Picture the surface this binder covers: neighbouring helices of the target, with a few loop residues at the edges. Acidic and basic side chains alternate there, with a patch of leucines between them. Which side chains should a binder offer to such a mixed surface?

The target is a UPF0058 family protein from Natrialbaceae, and the binder is a nanobody, a single antibody domain that reaches its partner mainly through three loops, CDR1, CDR2 and CDR3. Every structure here is modelled and every binding effect is a computer's forecast; nothing has been measured.

Target sequence: MRKQELIHLHALAVELRKDVTEHETVPPDAFEEYDRYGIAPTSIHYNKPRHKESLLLLLDGICRTVGRPPTQDLPDGMR

Starting nanobody, the first parent sequence: QVQLQESGGGTVQPGGSLKLSCSAAPEVTSRTNAMGWFRQAPGQEREFVAGIRLRIGFTYYADSVKGRFTISRDNAMNAVYLQMNSVKAEDTAVYYCAAYRVPPPDDGNYEILYWGQGTQVTVSS

Structure prediction before any mutation:
Amino acid sequence: MRKQELIHLHALAVELRKDVTEHETVPPDAFEEYDRYGIAPTSIHYNKPRHKESLLLLLDGICRTVGRPPTQDLPDGMR
Amino acid sequence: QVQLQESGGGTVQPGGSLKLSCSAAPEVTSRTNAMGWFRQAPGQEREFVAGIRLRIGFTYYADSVKGRFTISRDNAMNAVYLQMNSVKAEDTAVYYCAAYRVPPPDDGNYEILYWGQGTQVTVSS
């Protein structure tokens, strides 16, 4: 996956977080690690591995909020 | 009581392989977001080797071991493993399992909450 595509997915996941948190009870620490990590989609100076790690932390928080199992990794070939 | 328990240390020839294991008590994984391995050779400071985030499985490696060592986890067993391949004399050290919180980017300070007792790895002809 190219860095630009990863950043677009990261931005989409931010919007998903907003929707989920408006409609669900959020576990108190669900997004703590994402927020502490401090890399947003607009943080374009960080490299692809940093954006990948940040996205995975965000998706984990979303899954914890909707009661889904933790995300292990993003699938290869996610296009 | 023992919070982290290492096993698998021993003597191995250069170019050989060895697998280290570390199991964690349940309370360890409720307070930390990563487990990993540090090592200390005689007369040296303890240095980071490899780590894995417990929930998302993201892995980290010191440059000196990239491509040779692989960290993995077994969530059902609260365990992590270090597969050491193509070992070198420089890999001789006491290897410590650790449970910690991954530092934010640009912060190199590991917050180690638990250490294992250590297991000796000796690379020798």
């Amino acid at each position: 996956m190219r860095k630009q595509e990863l950043i677009h997915l990261h931005a989409l996941a931010v919007e998903l977080r907003k929707d989920v948190t408006e409609h669900e009870t959020v576990p108190p620490d669900a997004f703590e690690e994402y927020d502490r990590y401090g890399i947003a989609p607009t943080s374009i100076h960080y490299n692809k591995p940093r954006h990948k790690e940040s996205l995975l932390l965000l998706l984990d928080g979303i899954c914890r909020t909707v009661g889904r199992p933790p995300t292990q990794d993003l699938p290869d070939g996610m296009r | 009581q023992v919070q982290l328990q290492e096993s698998g240390g021993g003597t191995v020839q250069p170019g050989g392989s060895l697998k280290l294991s570390c199991s964690a008590a349940p309370e360890v994984t409720s307070r930390t977001n990563a487990m990993g391995w540090f090592r200390q050779a005689p007369g040296q400071e303890r240095e980071f080797v490899a780590g894995i985030r417990l929930r998302i499985g993201f892995t980290y490696y010191a440059d000196s071991v990239k491509g040779r060592f692989t960290i993995s986890r077994d969530n059902a067993m609260n365990a992590v493993y270090l597969q050491m391949n193509s070992v070198k004399a420089e890999d001789t050290a006491v290897y410590y399992c650790a449970a910690y919180r991954v530092p934010p980017p640009d912060d190199g300070n590991y917050e180690i909450l638990y250490w294992g007792q250590g297991t000796q790895v000796t690379v020798s002809s």

Residues are numbered sequentially along each chain shown. In the starting model, the binder's CDR2 lies over the target's E53, L56, L57 and D60. R53 pairs with the target's E33 and E53, R55 pairs with D60, and I56 covers the leucines. The binder's CDR3 runs along the target's E32, E33 and R36 and reaches Y37. CDR1 adds N33, hydrogen-bonded to the target's E33.

What happens when two CDR3 prolines and a CDR2 aromatic change together? The first mutant carries F to Y at position 58, P to L at position 103 and P to G at position 105. In the parent sequence, F58 rests on the target's K52 and E53, P103 only grazes R36, and P105 covers Y37, I39, Y46 and R50.

Prediction: the mutant underperforms in silico by a large margin, so the parent sequence stays. The model finds no dependable placement, which leaves the new contacts unreadable. One possible contributor is G105, which has no side chain with which to cover Y37 and its neighbours.

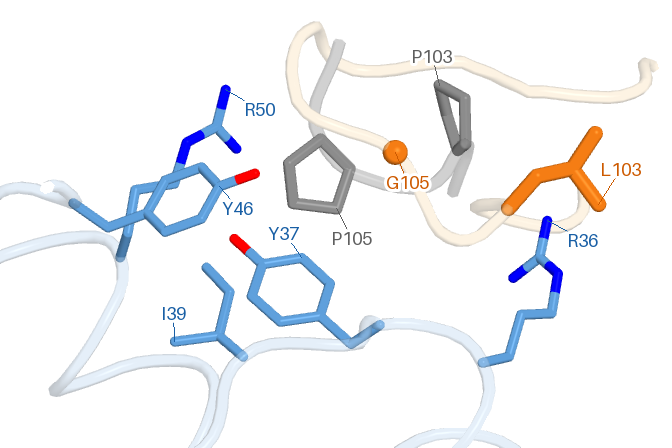
P to G at position 105 and P to L at position 103, with new side chains in orange, old ones in gray and the target's R36, Y37, I39, Y46 and R50 in blue, the mutant laid onto the parent's pose. These views use one predicted model apiece and draw its polar contacts as dashes; the text counts only contacts that most of the models share.

Can CDR3 take a positive charge beside a target arginine? This mutant has G to T at position 57, in CDR2, and P to R at position 104, in CDR3. G57 has no steady contact with the target, while P104 lies against the target's R36.

Prediction: the effect is strongly negative, and the parent sequence is kept. Again no trustworthy arrangement emerges. R104 would probably bring positive charge close to the positive R36, though the pair of mutations cannot be separated.

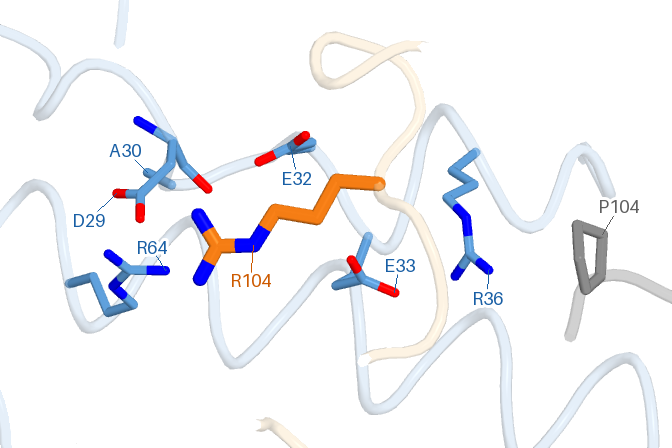
P to R at position 104, laid onto the parent's pose, with the target's D29, A30, E32, E33, R36 and R64.

What if a basic residue becomes neutral while two prolines become acidic? The mutations are R to S at position 55, P to E at position 104 and P to E at position 105. R55 pairs with the target's D60 and also touches R64, a like-charged neighbour. P104 lies on R36, and P105 covers the Y37 region.

Prediction: predicted affinity decreases sharply, and the parent sequence stands. The complex cannot be modelled with confidence. Serine has no charge to offer D60, which may be part of the cost.

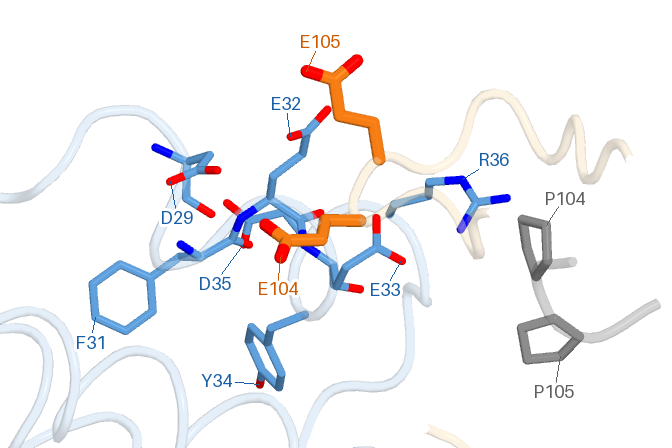
P to E at positions 105 and 104, laid onto the parent's pose, with the target's D29, F31, E32, E33, Y34, D35 and R36.

How much does the shape of a greasy side chain matter? Here I to L at position 56 joins F to I at position 58 and P to D at position 105. I56 sits on the target's L56, L57 and D60, F58 on K52 and E53, and P105 on Y37, I39, Y46 and R50.

Prediction: this mutant is predicted to impair binding severely, so nothing is carried forward. Its pose is too uncertain to interpret. A charged aspartate is probably a poor replacement for proline against Y37 and I39, but the two CDR2 mutations may matter as much.

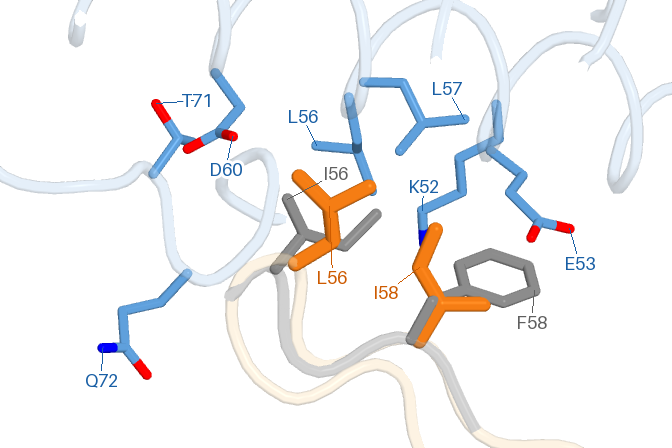
I to L at position 56 and F to I at position 58, laid onto the parent's pose, with the target's K52, E53, L56, L57, D60, T71 and Q72.

Suppose the replacements are gentler: does keeping charge and greasiness preserve the interface? The mutations are G to T at position 57, R to K at position 101 and P to I at position 105. G57 makes no steady contact. R101, in CDR3, pairs with the target's E32 and E33 and also lies along R36. P105 covers the Y37 region.

Prediction: in silico the mutant falls far short of the parent sequence, which remains in place. No reliable pose is available. Lysine is still positive and isoleucine still greasy, so simple chemistry does not account for so large a drop.

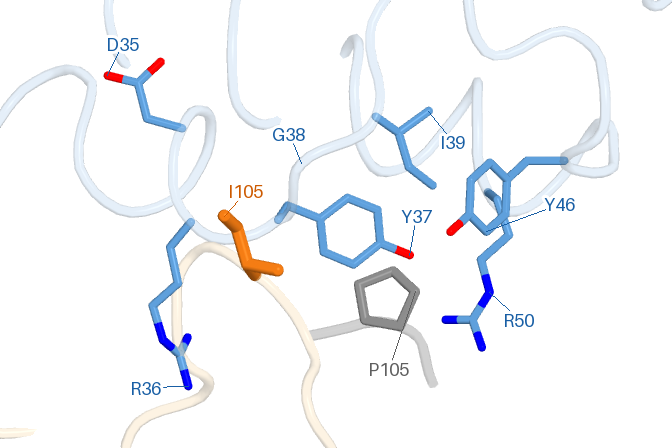
P to I at position 105, laid onto the parent's pose, with the target's D35, R36, Y37, G38, I39, Y46 and R50.

Would leucine serve at position 105 instead? This mutant combines P to L there with P to Q at position 103. The old P105 covers the target's Y37, I39, Y46 and R50, and the old P103 only brushes R36.

Prediction: the predicted effect is negative, and large. The parent sequence holds its place, and the mutant's contacts cannot be read for want of a firm pose. Leucine could in principle still cover a greasy patch, so the cause stays open.

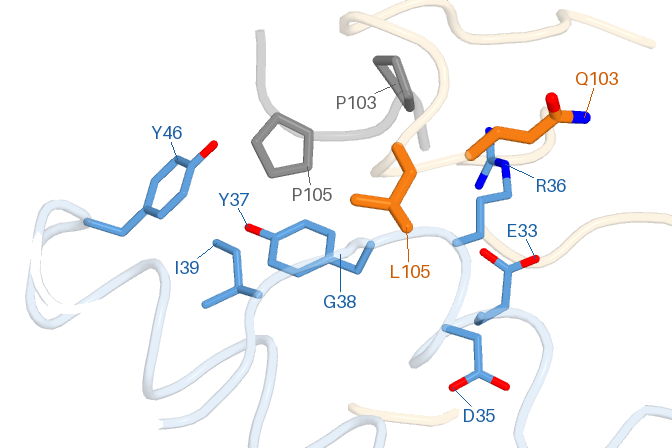
P to L at position 105 and P to Q at position 103, laid onto the parent's pose, with the target's E33, D35, R36, Y37, G38, I39 and Y46.

What does an acid do when it faces the target's R36? The mutations are A to V at position 34, F to T at position 58 and V to D at position 102. A34, in CDR1, has no steady contact. F58 rests on K52 and E53. V102, in CDR3, makes a hydrogen bond to R36 through its backbone.

Prediction: the mutant outperforms the parent sequence in silico, and all three mutations are carried forward. D102 now forms a salt bridge with R36, T58 still touches E53, and V34 remains without steady contact. Elsewhere there are losses: N33's hydrogen bond to E33, R101's salt bridge with E33 and P104's contact with R36. Opposite charges at D102 and R36 may help offset them, though no single mutation can claim the gain.

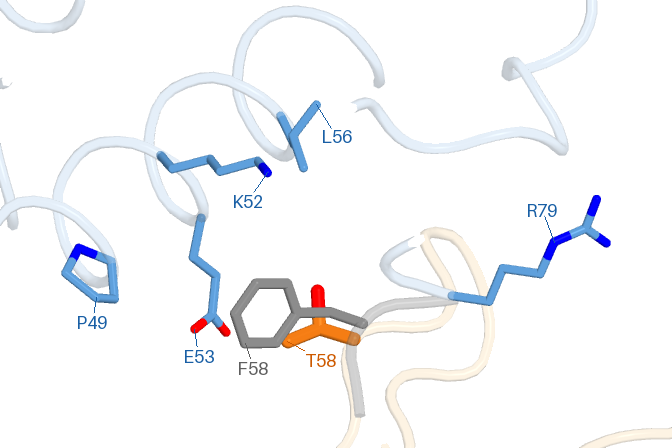
F to T at position 58, with the target's P49, K52, E53, L56 and R79.

On this new parent sequence, is R101 still needed? It now lies along the target's R36, an uncomfortable like-charged neighbour. The next mutant has R to N at position 101 and I to L at position 56, where isoleucine covers the target's L56, L57 and D60.

Prediction: predicted affinity drops heavily, and the parent sequence survives. The model cannot settle on a pose. Removing a like charge beside R36 might have been expected to help, so the contacts leave this result unexplained.

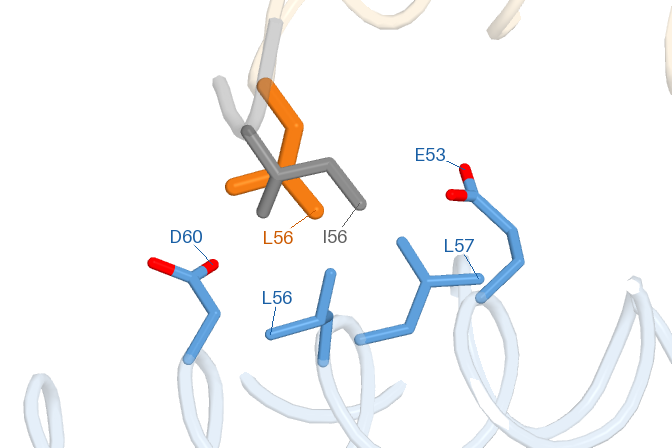
I to L at position 56, with the target's E53, L56, L57 and D60.

Can CDR2 be rebuilt at three contact points at once? The mutations are R to H at position 53, R to E at position 55 and Y to W at position 60. R53 pairs with the target's E33 and E53 and lies on L57. R55 pairs with D60. Y60 makes a hydrogen bond to E53.

Prediction: binding is predicted to suffer badly, and the parent sequence is retained. No new contact can be assigned with confidence. E55 would place negative charge near the negative D60, a likely contributor among three changes.

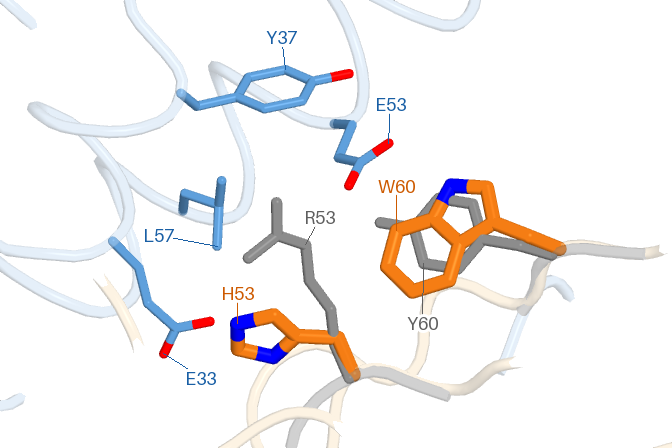
Y to W at position 60 and R to H at position 53, laid onto the parent's pose, with the target's E33, Y37, E53 and L57.

What if CDR1 offers an acid to an acid? N to D at position 33 is paired with Y to L at position 60. In this parent sequence N33 lies against the target's E33, while Y60 hydrogen-bonds to E53.

Prediction: the mutant greatly underperforms in silico, leaving the parent sequence unchanged. Its pose is unreliable. D33 would probably be repelled by E33, but the simultaneous loss of tyrosine at position 60 prevents a clear assignment.

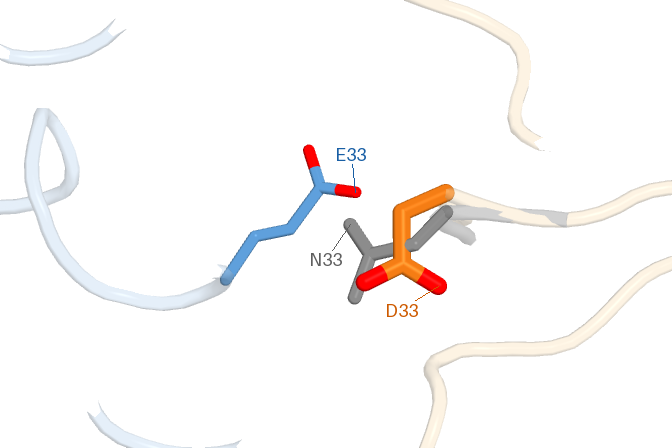
N to D at position 33, laid onto the parent's pose, with the target's E33.

And if two charged contacts change together? The mutations are R to D at position 55 and D to T at position 102. R55 pairs with the target's D60, and D102 with R36.

Prediction: the effect is negative by a wide margin, so neither mutation is kept. The modelled arrangement is not dependable. Aspartate at position 55 probably repels D60, while the other mutation may carry some of the cost.

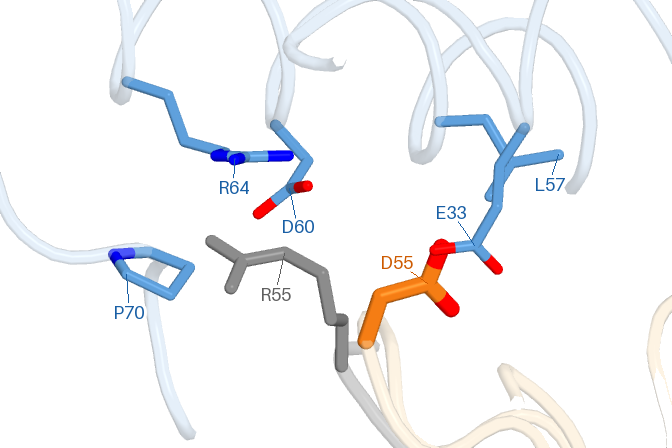
R to D at position 55, laid onto the parent's pose, with the target's E33, L57, D60, R64 and P70.

What can a larger, aromatic side chain do at position 33? This mutant has a single mutation, N to Y, in CDR1. The old N33 only lies against the target's E33.

Prediction: the mutant is predicted to improve binding, and Y33 joins the parent sequence. It hydrogen-bonds to E32 and lies against both E32 and E33. Tyrosine's greater size, with a polar hydroxyl at its tip, plausibly lets it engage both acids without adding negative charge.

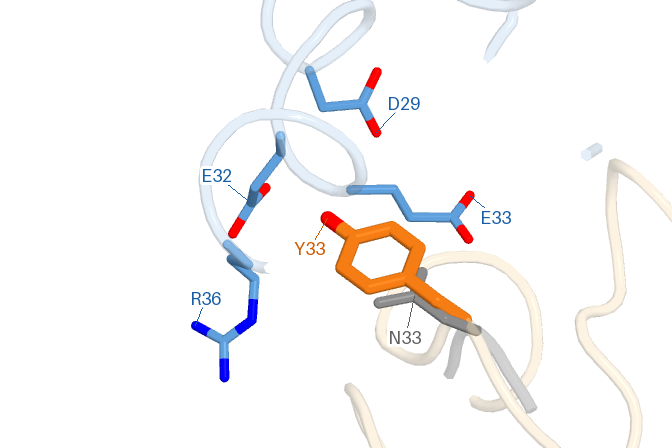
N to Y at position 33, with the target's D29, E32, E33 and R36.

Does trimming side chains cost much? The mutations are I to V at position 56, R to S at position 101 and P to N at position 105. I56 covers the target's L56, L57 and D60, R101 lies along R36, and P105 now makes only slight contact with R50.

Prediction: predicted affinity decreases greatly, and the parent sequence remains. This time contacts are visible, in a shifted pose. V56 keeps L57 and D60 but loses L56, S101 hydrogen-bonds to R36, and N105 still just brushes R50. The smaller valine may cover less of the leucine patch, but the three mutations are not separated.

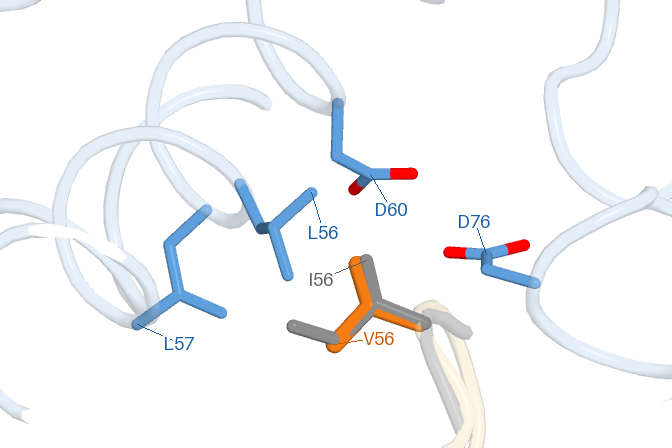
I to V at position 56, with the old binder laid onto the new pose and the target's L56, L57, D60 and D76.

Is any positive charge enough at position 53? The only mutation is R to K. The old R53, in CDR2, pairs with the target's E33 and E53 and lies on L57.

Prediction: the mutant performs far worse in silico, and R53 stays. No confident set of new contacts is available. Since lysine keeps the charge, charge alone cannot explain the loss; arginine's larger charged group may be better suited to serving two acids.

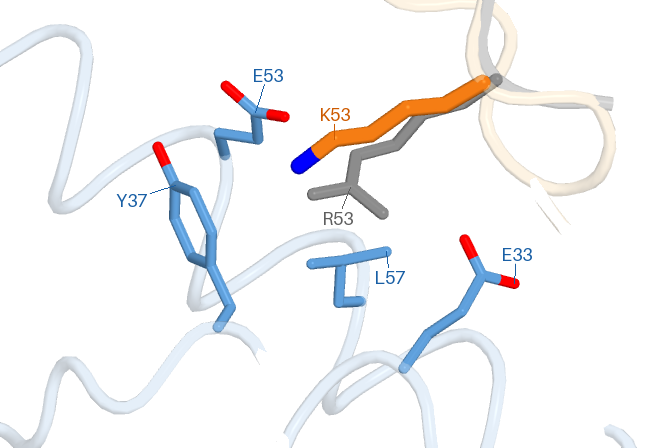
R to K at position 53, laid onto the parent's pose, with the target's E33, Y37, E53 and L57.

Can a bigger aromatic cover the leucines better? I to W at position 56 comes with D to Y at position 102 and P to E at position 105. I56 covers the target's L56, L57 and D60, D102 pairs with R36, and P105 barely meets R50.

Prediction: a large negative effect, with the parent sequence kept. The pose cannot be trusted. Tryptophan may be too bulky for the space isoleucine fills, though D102's charge is lost in the same mutant.

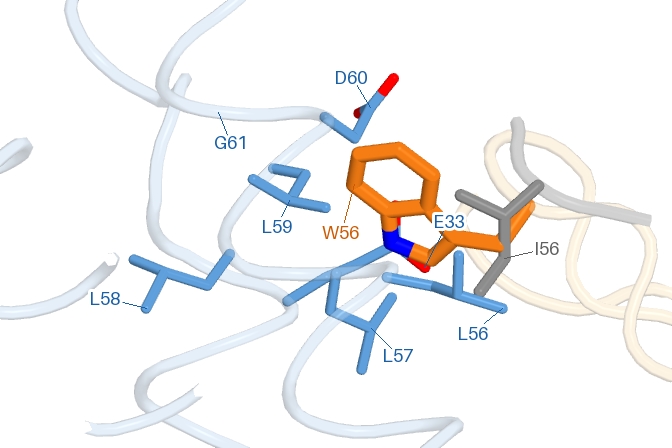
I to W at position 56, laid onto the parent's pose, with the target's E33, L56, L57, L58, L59, D60 and G61.

What if R101 is replaced by an acid that could pair with the target's R36? The mutations are R to E at position 101 and Y to N at position 33. R101 lies along R36 despite the like charge; Y33 hydrogen-bonds to E32 and touches E32 and E33.

Prediction: binding is predicted to be strongly impaired, so both old residues remain. E101 does form a salt bridge with R36, and its backbone hydrogen-bonds there too, but it also sits near the like-charged E32. N33 touches only E33. The new salt bridge evidently does not make up for the rest, perhaps partly because of the repulsion from E32.

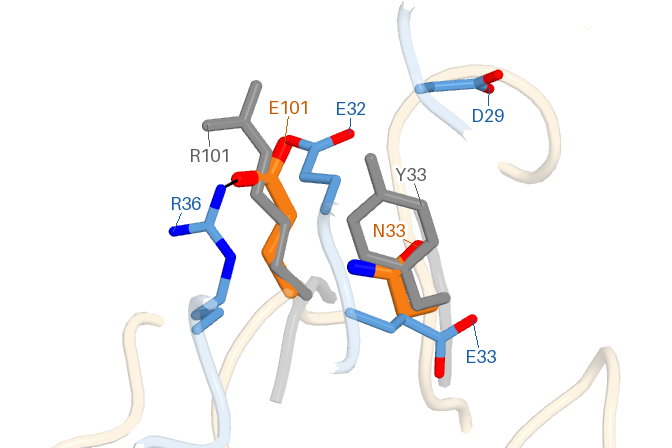
Y to N at position 33 and R to E at position 101, with the target's D29, E32, E33 and R36.

How much rests on D102 alone? The single mutation is D to L at position 102, in CDR3, where aspartate forms a salt bridge with the target's R36.

Prediction: the mutant is far inferior in silico, and the parent sequence keeps D102. L102 scarcely meets R36. Leucine has no charge to pair with the arginine, which is the likely reason.

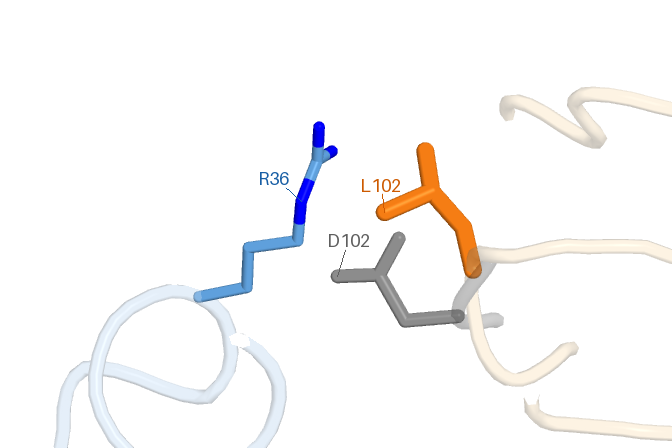
D to L at position 102, with the target's R36.

Can residues that never touch the target still matter? The mutations are Y to G at position 100 and D to S at position 107, both in CDR3, and neither old residue has a steady target contact.

Prediction: the predicted effect is positive, and both mutations are carried forward. G100 and S107 still have no steady contact, but the binder's E111 gains a salt bridge with the target's R36. The small new residues may let the loop settle differently, though which of them matters is unresolved.

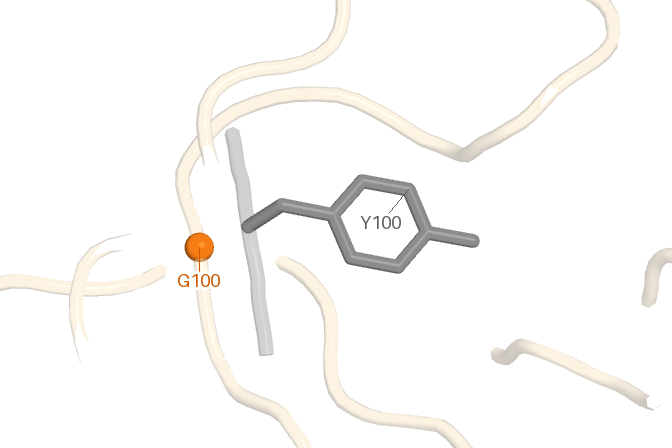
Y to G at position 100, where no target residue is close enough to be drawn.

This last parent sequence is the best design overall, and it is predicted to outperform the starting nanobody by a large margin. Compared with the start it carries Y33, V34, T58, G100, D102 and S107.

Final nanobody: QVQLQESGGGTVQPGGSLKLSCSAAPEVTSRTYVMGWFRQAPGQEREFVAGIRLRIGTTYYADSVKGRFTISRDNAMNAVYLQMNSVKAEDTAVYYCAAGRDPPPDSGNYEILYWGQGTQVTVSS

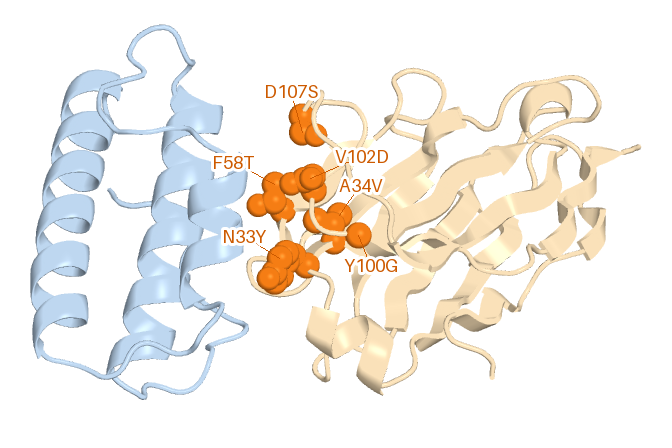
The whole final complex, with the target in pale blue, the binder in pale orange and the side chains that differ from the start as orange spheres.

So what does this target want from a binder? The predictions favor matching its charges one by one. Its R36 wants an acid: D102 supplies one, and replacing it with leucine alone is costly in the model. E111 adds a second. The target's E33 and E53 want arginine at position 53, where even lysine alone fares much worse. D60 is paired with R55, and serine, glutamate and aspartate there all appear in poor mutants, though always with other changes.

At position 33, the predictions favor tyrosine, large and polar enough to engage E32 and E33; asparagine does less, and aspartate is a doubtful choice beside those acids. Over L56 and L57, isoleucine at position 56 is the safest choice so far, since leucine, valine and tryptophan appear only in failing combinations. Y60, beside E53, is likewise best kept for now, and position 58 accepts threonine within an improved combination.

R101 is harder to read. It sits near a like charge, yet every mutant that replaces it does much worse, always with a companion mutation. The prolines at positions 104 and 105 call for similar caution: no replacement has helped, and none has been tried alone. What the predictions most clearly advise against is removing the acid that faces R36 or the arginine that faces E33 and E53. They also suggest that CDR3 residues away from the target deserve attention, because changing them can accompany a new contact elsewhere.